The binder, a nanobody, covered a surface of an ASCH domain-containing protein made of strands and neighbouring helices and loops, where lysines and acidic residues lay among hydrophobic side chains. Every structure and every effect on binding described here was computed, not measured.

Target: MDKLFKMHTFNIDKKWLDLIKSGEKKSEIRRYYLPLEGKKVGLMNNDTDKIELIITIGIILDLKELEPEDLELIFEEAKIDEEFKKYYPCNYLYTIKKVETVH

Starting nanobody: QVQLQESGGGSVQAGGSLRLSCVASGSDLGDYNVDWYRQAPGKQRELVAGILTRGIAKYGDFVKGRFTISRDNAKNTVYLQMDSLKPEDTAVYYCAASLMTGVNNDLEYWGHGTQVTVSS

Predicted complex (target, then binder):
Amino acid sequence: MDKLFKMHTFNIDKKWLDLIKSGEKKSEIRRYYLPLEGKKVGLMNNDTDKIELIITIGIILDLKELEPEDLELIFEEAKIDEEFKKYYPCNYLYTIKKVETVH
Amino acid sequence: QVQLQESGGGSVQAGGSLRLSCVASGSDLGDYNVDWYRQAPGKQRELVAGILTRGIAKYGDFVKGRFTISRDNAKNTVYLQMDSLKPEDTAVYYCAASLMTGVNNDLEYWGHGTQVTVSS
């Protein structure tokens, strides 16, 4: 019971959901650190309020600790555009190991 | 299909060192993110270290600078150098390789594990 209740969810826009679904977006960037390494997280579509994907988290990087050249590659691989970076605190990168549909 | 084989485990006194190897066959491990996990009896599996395809590495907080993950793509191998070992490090250590290609199409492979035992 508590393990199922403890599965974290991330709210996410459809455009990012679709990129994760296709495998083009391989990481998720968030403001806060949560200790989710190796754990499953539900991705909730902001338009429907339904969890549409379950992802398994790999390593989590503190982007403030990375060199600028590594950051540039990280943002490209995360599919984060320059407009998003202007308005959203990009502090932690959650690498994605696996993506599953919810049945 | 990728097959992963861990080696280098064994018994060591506290304060000692071991070097684990994860050797891949069937594909180029350089295309994969590789993680080391460990699981002690009665405990949940926990991330020890991970290394991205581009070489950026991250460690679990309990590692505290004692372990180093590295990859040698020419040998198709990822290593975990474990120094200053403690009895609390006793566990089965697994390597896992992952490549995200799309929903329900992602590739994930696990080794069979290697036992590490640290005596006080």

Numbering ran sequentially along each chain, not by an antibody scheme. Each mutant was built on and compared with the best design so far, called the reference.

M100V+D106N changed two CDR3 residues. Met100 had rested against target Ile20, Lys26, Ile96 and Val99, while Asp106 touched target Lys98 and hydrogen-bonded to the Val99 backbone. Predicted affinity rose sharply, and this mutant became the reference. Val100 kept a backbone hydrogen bond to target Lys26 and lay along Lys97 to Val99; Asn106 kept its bond and added contact with Val99. A snugger fit on this strand may have outweighed two lost salt bridges to target Lys97, though neither change was tested alone.

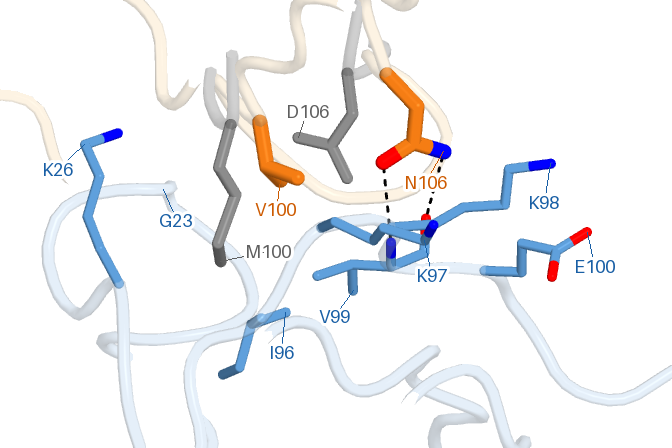
M100V+D106N near target Lys26 and Ile96 to Glu100, with old side chains gray, new ones orange and target residues blue. Only one of the repeated predictions is pictured each time, with dashes for its possible hydrogen bonds; the description keeps to bonds found in a majority of the models.

E108T replaced a CDR3 glutamate that only grazed target Lys97. Predicted binding was much weaker. Threonine grazed the same lysine, and binder Asp35 regained its salt bridge there. The contacts did not explain the drop, although losing negative charge near lysines may have mattered.

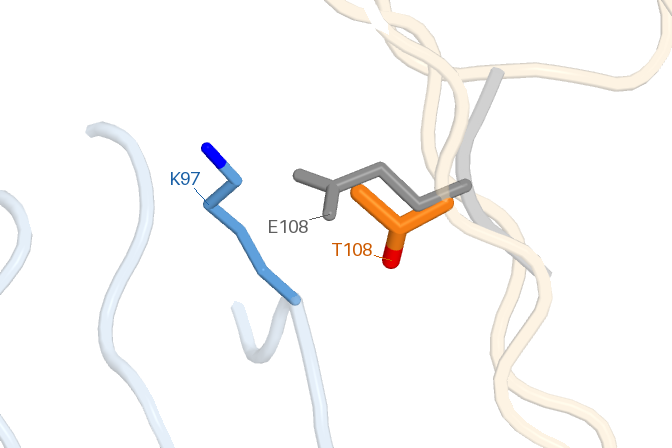
E108T beside target Lys97.

N33D+S98T altered Asn33 in CDR1, which had no stable target contact, and Ser98 in CDR3, which brushed target Lys97. The mutant underperformed in silico. Asp33 remained unengaged and Thr98 pressed more closely on Lys97, leaving no evident cause.

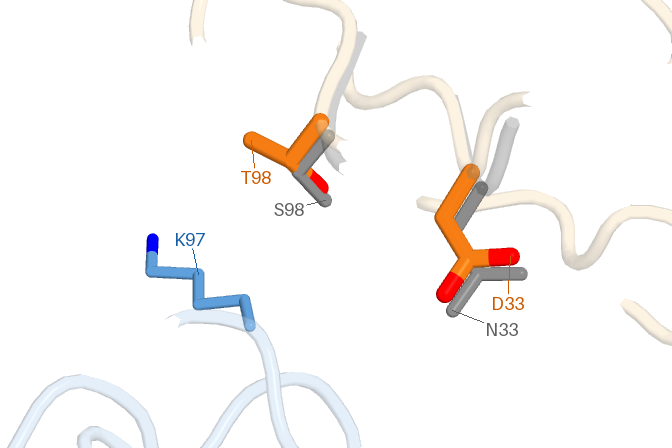
N33D+S98T with target Lys97.

V100R exchanged the valine lying along target Lys97 to Val99 for a long, charged residue. It was predicted to be very damaging. Arginine added hydrogen bonds to the backbone of target Ile20, Lys25 and Ile96, but these perhaps could not repay confining a positive charge among lysines.

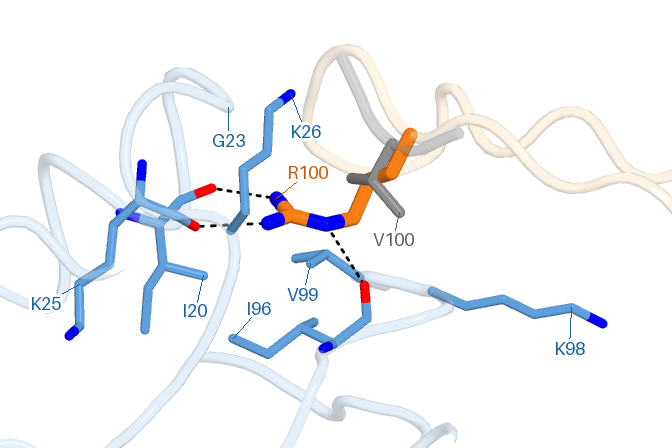
V100R among target Ile20, Lys25, Lys26, Ile96, Lys98 and Val99.

G50Y added a ring in CDR2, where glycine had been just within reach of target Ile59. Predicted affinity fell steeply. No reliable binding pose emerged, possibly because there was no room for so large a side chain.

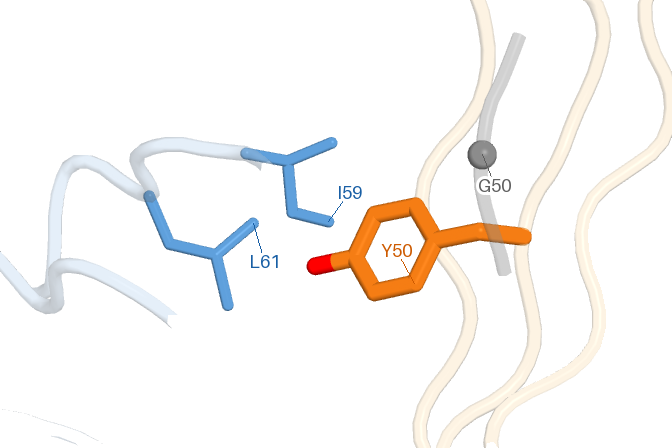
G50Y near target Ile59 and Leu61.

L99F+N106D changed Leu99, which skimmed target Lys26, and Asn106, which touched target Lys98 and bonded to the Val99 backbone. This was expected to be a much weaker binder. Phe99 gained nothing, Asp106 lacked the hydrogen bond, and binder Val100 lost contact with target Lys98 and Val99, suggesting a loosened hold on the strand.

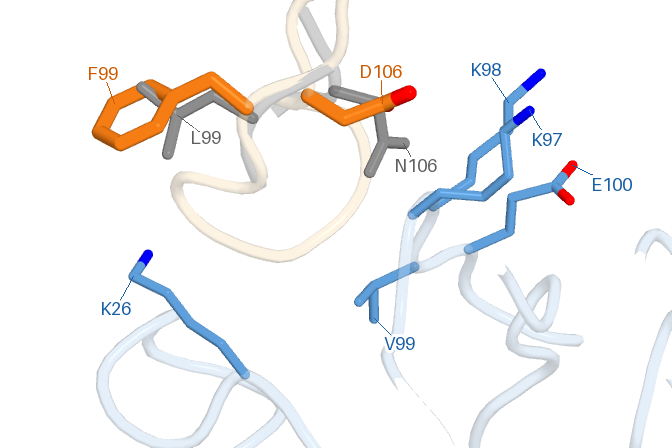
L99F+N106D with target Lys26 and Lys97 to Glu100.

V103M+N104S targeted no framework positions, only the middle of CDR3. Val103 had touched target Lys21, Leu53 and Val99 to Thr101, and Asn104 had hydrogen-bonded to target Val99 and Thr101. The mutant underperformed badly in silico. Its pose was uncertain; crowding by methionine or the loss of asparagine's bonds could have been responsible.

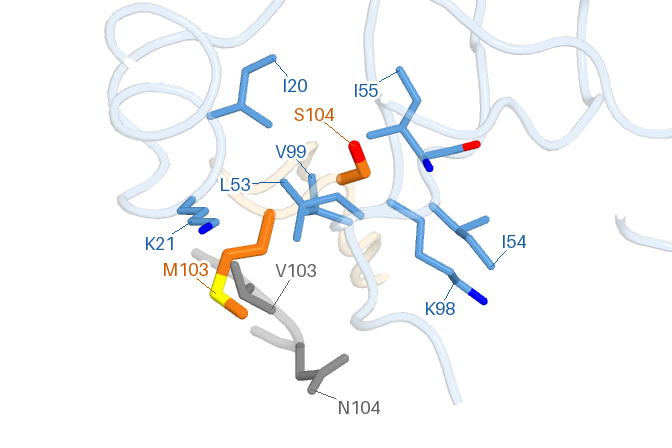
V103M+N104S laid onto the earlier pose, near target Lys21, Leu53, Lys98 and Val99.

V100D put an acid in place of the valine against target Lys97 to Val99. Predicted binding was far weaker, with no dependable pose. Despite the nearby lysines, this site probably needed a nonpolar group, since both charges fared poorly.

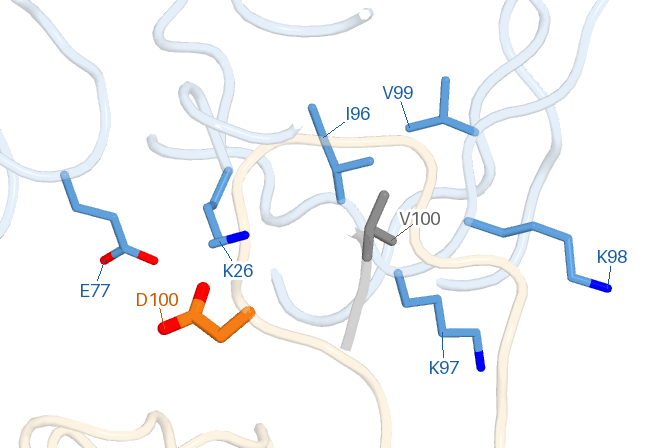
V100D laid onto the earlier pose, near target Lys26 and Ile96 to Val99.

T101L+V103A changed binder Thr101, at the edge of target Ser22 and Gly23, and Val103, which touched target Lys21, Leu53 and Val99 to Thr101. The pair was predicted to be advantageous and became the reference. Leu101 remained peripheral. Ala103 retained only its contact and backbone hydrogen bond with target Lys21, while binder Asn104 settled against target Thr101. The smaller residue may have let the loop seat better, but either change could have contributed.

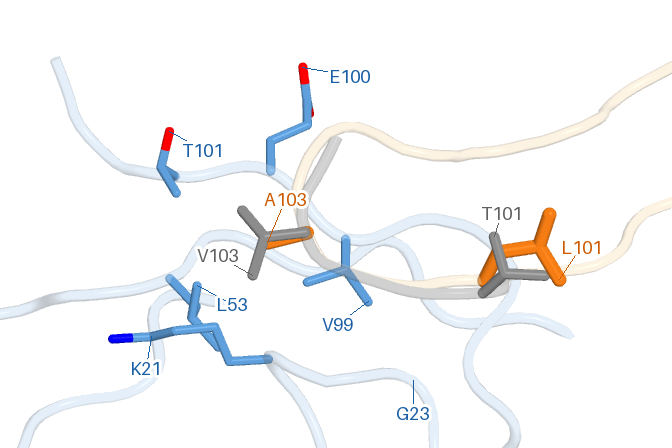
T101L+V103A with target Lys21, Gly23, Leu53 and Val99 to Thr101.

V100L+N106I changed Val100, then lying along target Ile96 to Val99, and Asn106, bonded to the target Val99 backbone. Predicted affinity dropped greatly. No pose could be trusted. Leucine may have been too long, and isoleucine's side chain could not form hydrogen bonds.

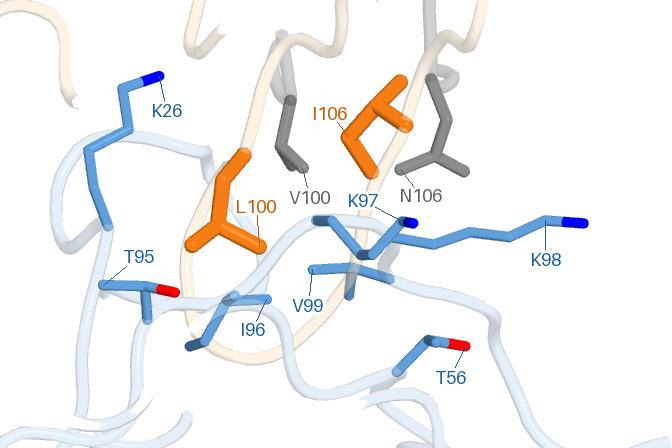
V100L+N106I laid onto the earlier pose, near target Lys26 and Thr95 to Val99.

N104Q lengthened, by one carbon, the residue hydrogen-bonded to target Val99 and Thr101. The result was expected to be a weaker binder. Glutamine lost those bonds and only brushed Thr101, suggesting that the amide had to sit at just the right distance.

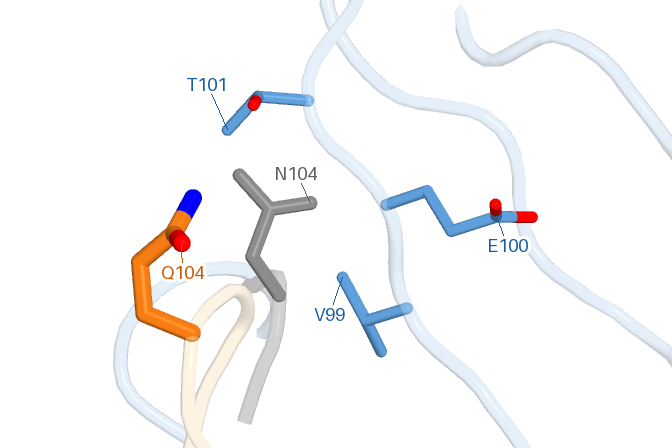
N104Q beside target Val99 to Thr101.

K58G+A103V changed Lys58 in CDR2, which lay on target Ile59 and Leu61 and bonded to the Ile60 backbone, and Ala103, which touched target Lys21. The pair was predicted to be tolerated, with no clear gain, so the reference stayed. Gly58 gave up most of the lysine's contacts while Val103 recovered its earlier ones, so opposing effects may have cancelled.

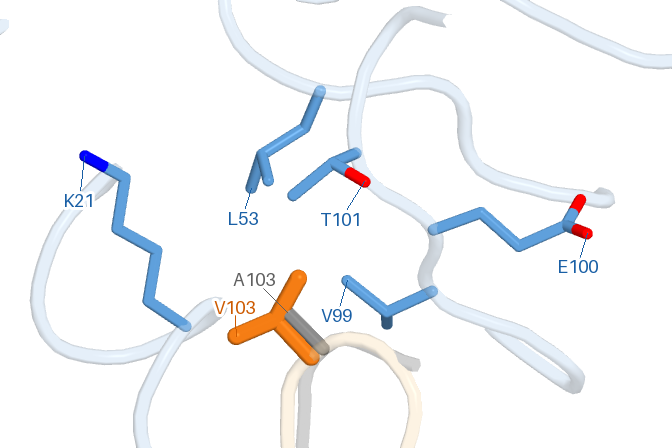
A103V with target Lys21, Leu53 and Val99 to Thr101.

S98Y enlarged the serine that brushed target Lys97. This mutant outperformed the reference in silico and replaced it. Tyrosine lay against the lysine, and its ring plausibly covered the long aliphatic chain better than serine or threonine could.

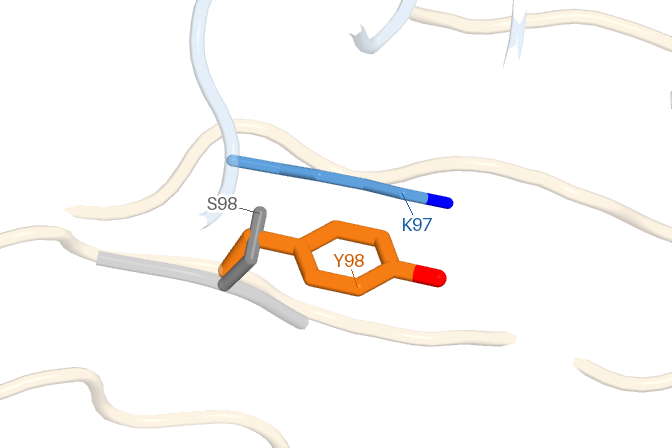
S98Y beside target Lys97.

N104I+N106D replaced both asparagines bonded to the target Val99 backbone, of which Asn104 also held target Thr101. Predicted binding weakened greatly. Asp106 kept its bond, but Ile104 lost all of its own, and binder Val100 and Ala103 shed contacts. The loop had probably lost an anchor.

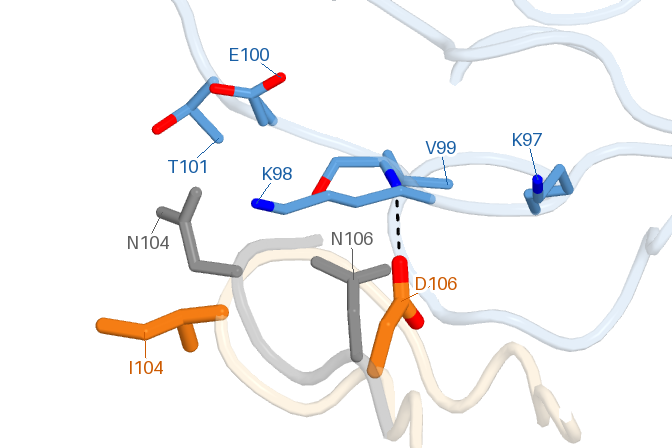
N104I+N106D with target Lys97 to Thr101.

N104T offered a hydroxyl in place of the amide at target Val99 and Thr101. Predicted affinity fell. Threonine made no lasting contact, again suggesting that polarity could not substitute for asparagine's geometry.

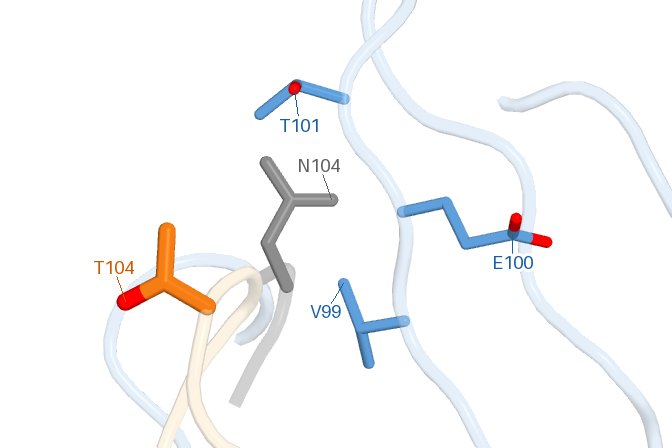
N104T beside target Val99 to Thr101.

R54L replaced a CDR2 arginine that touched target Leu73 and formed a salt bridge with Glu77. Predicted binding was essentially unchanged, and the reference was kept. Leucine nestled against target Leu73, Ile74 and Glu77, so nonpolar contact with this helix apparently made up for the salt bridge.

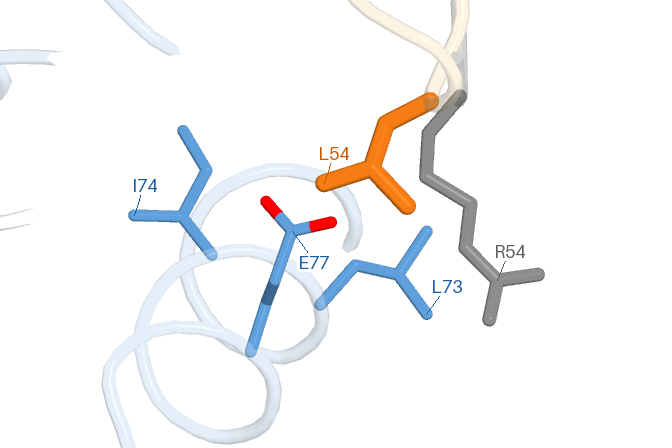
R54L against target Leu73, Ile74 and Glu77.

D35G+L99F changed Asp35 in CDR1 and Leu99 in CDR3, in marginal contact with target Ile59 and Lys26 respectively. The pair was predicted to be damaging. Gly35 had no stable contact, Phe99 leaned on target Lys26, and binder Tyr98 gained hydrogen bonds to target Ile59 and Thr95. Binder Tyr37, however, lost its bond to target Lys97, so the rearrangement may have cost more than it added.

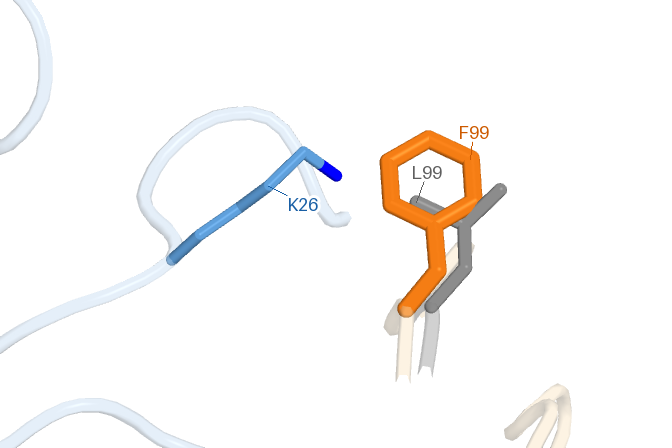
L99F beside target Lys26.

L101P+N106D changed Leu101, on the fringe of target Ser22 and Gly23, and Asn106, bonded to the target Val99 backbone. The mutant underperformed by a wide margin in silico. Pro101 stayed peripheral, Asp106 lacked the bond, and binder Tyr37, Leu52 and Ile56 each lost a contact. Proline's rigidity or the missing bond may have shifted the binder.

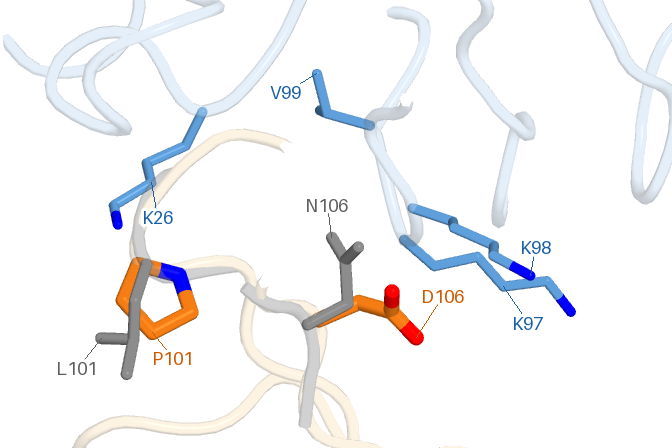
L101P+N106D with target Lys26 and Lys97 to Val99.

The best design overall carried S98Y+M100V+T101L+V103A+D106N. It had a confidently modelled interface and was expected to be a much stronger binder than the starting nanobody.

Final design: QVQLQESGGGSVQAGGSLRLSCVASGSDLGDYNVDWYRQAPGKQRELVAGILTRGIAKYGDFVKGRFTISRDNAKNTVYLQMDSLKPEDTAVYYCAAYLVLGANNNLEYWGHGTQVTVSS

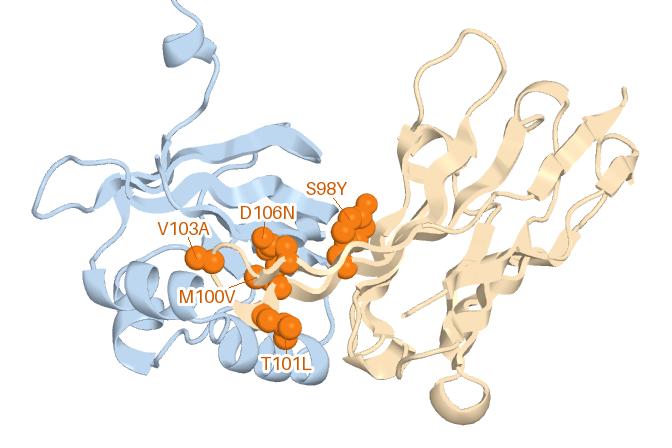
The final complex, with the target pale blue, the binder pale orange and side chains that differ from the start as orange spheres.

The predictions favored a CDR3 fitted closely to the target strand from Lys97 to Thr101. That meant compact, nonpolar valine at binder position 100, asparagine at 104 to bond with target Val99 and Thr101, and tyrosine at 98 against target Lys97, which framework Tyr37 also held. Asparagine at 106, leucine at 101 and alanine at 103 were favored too, though only tested in pairs. In CDR2, Leu52 and Ile56 covered hydrophobic target residues including Ile59, Leu61 and Ile74, while position 54 accepted arginine or leucine.

The predictions argued against either charge at binder position 100, a large ring at 50, threonine in place of Glu108, and every replacement tried for Asn104. Mutants that restored Asp106 also fared poorly, always alongside another change. Extra hydrogen bonds and salt bridges did not reliably raise predicted affinity; fit along the strand appeared to matter more.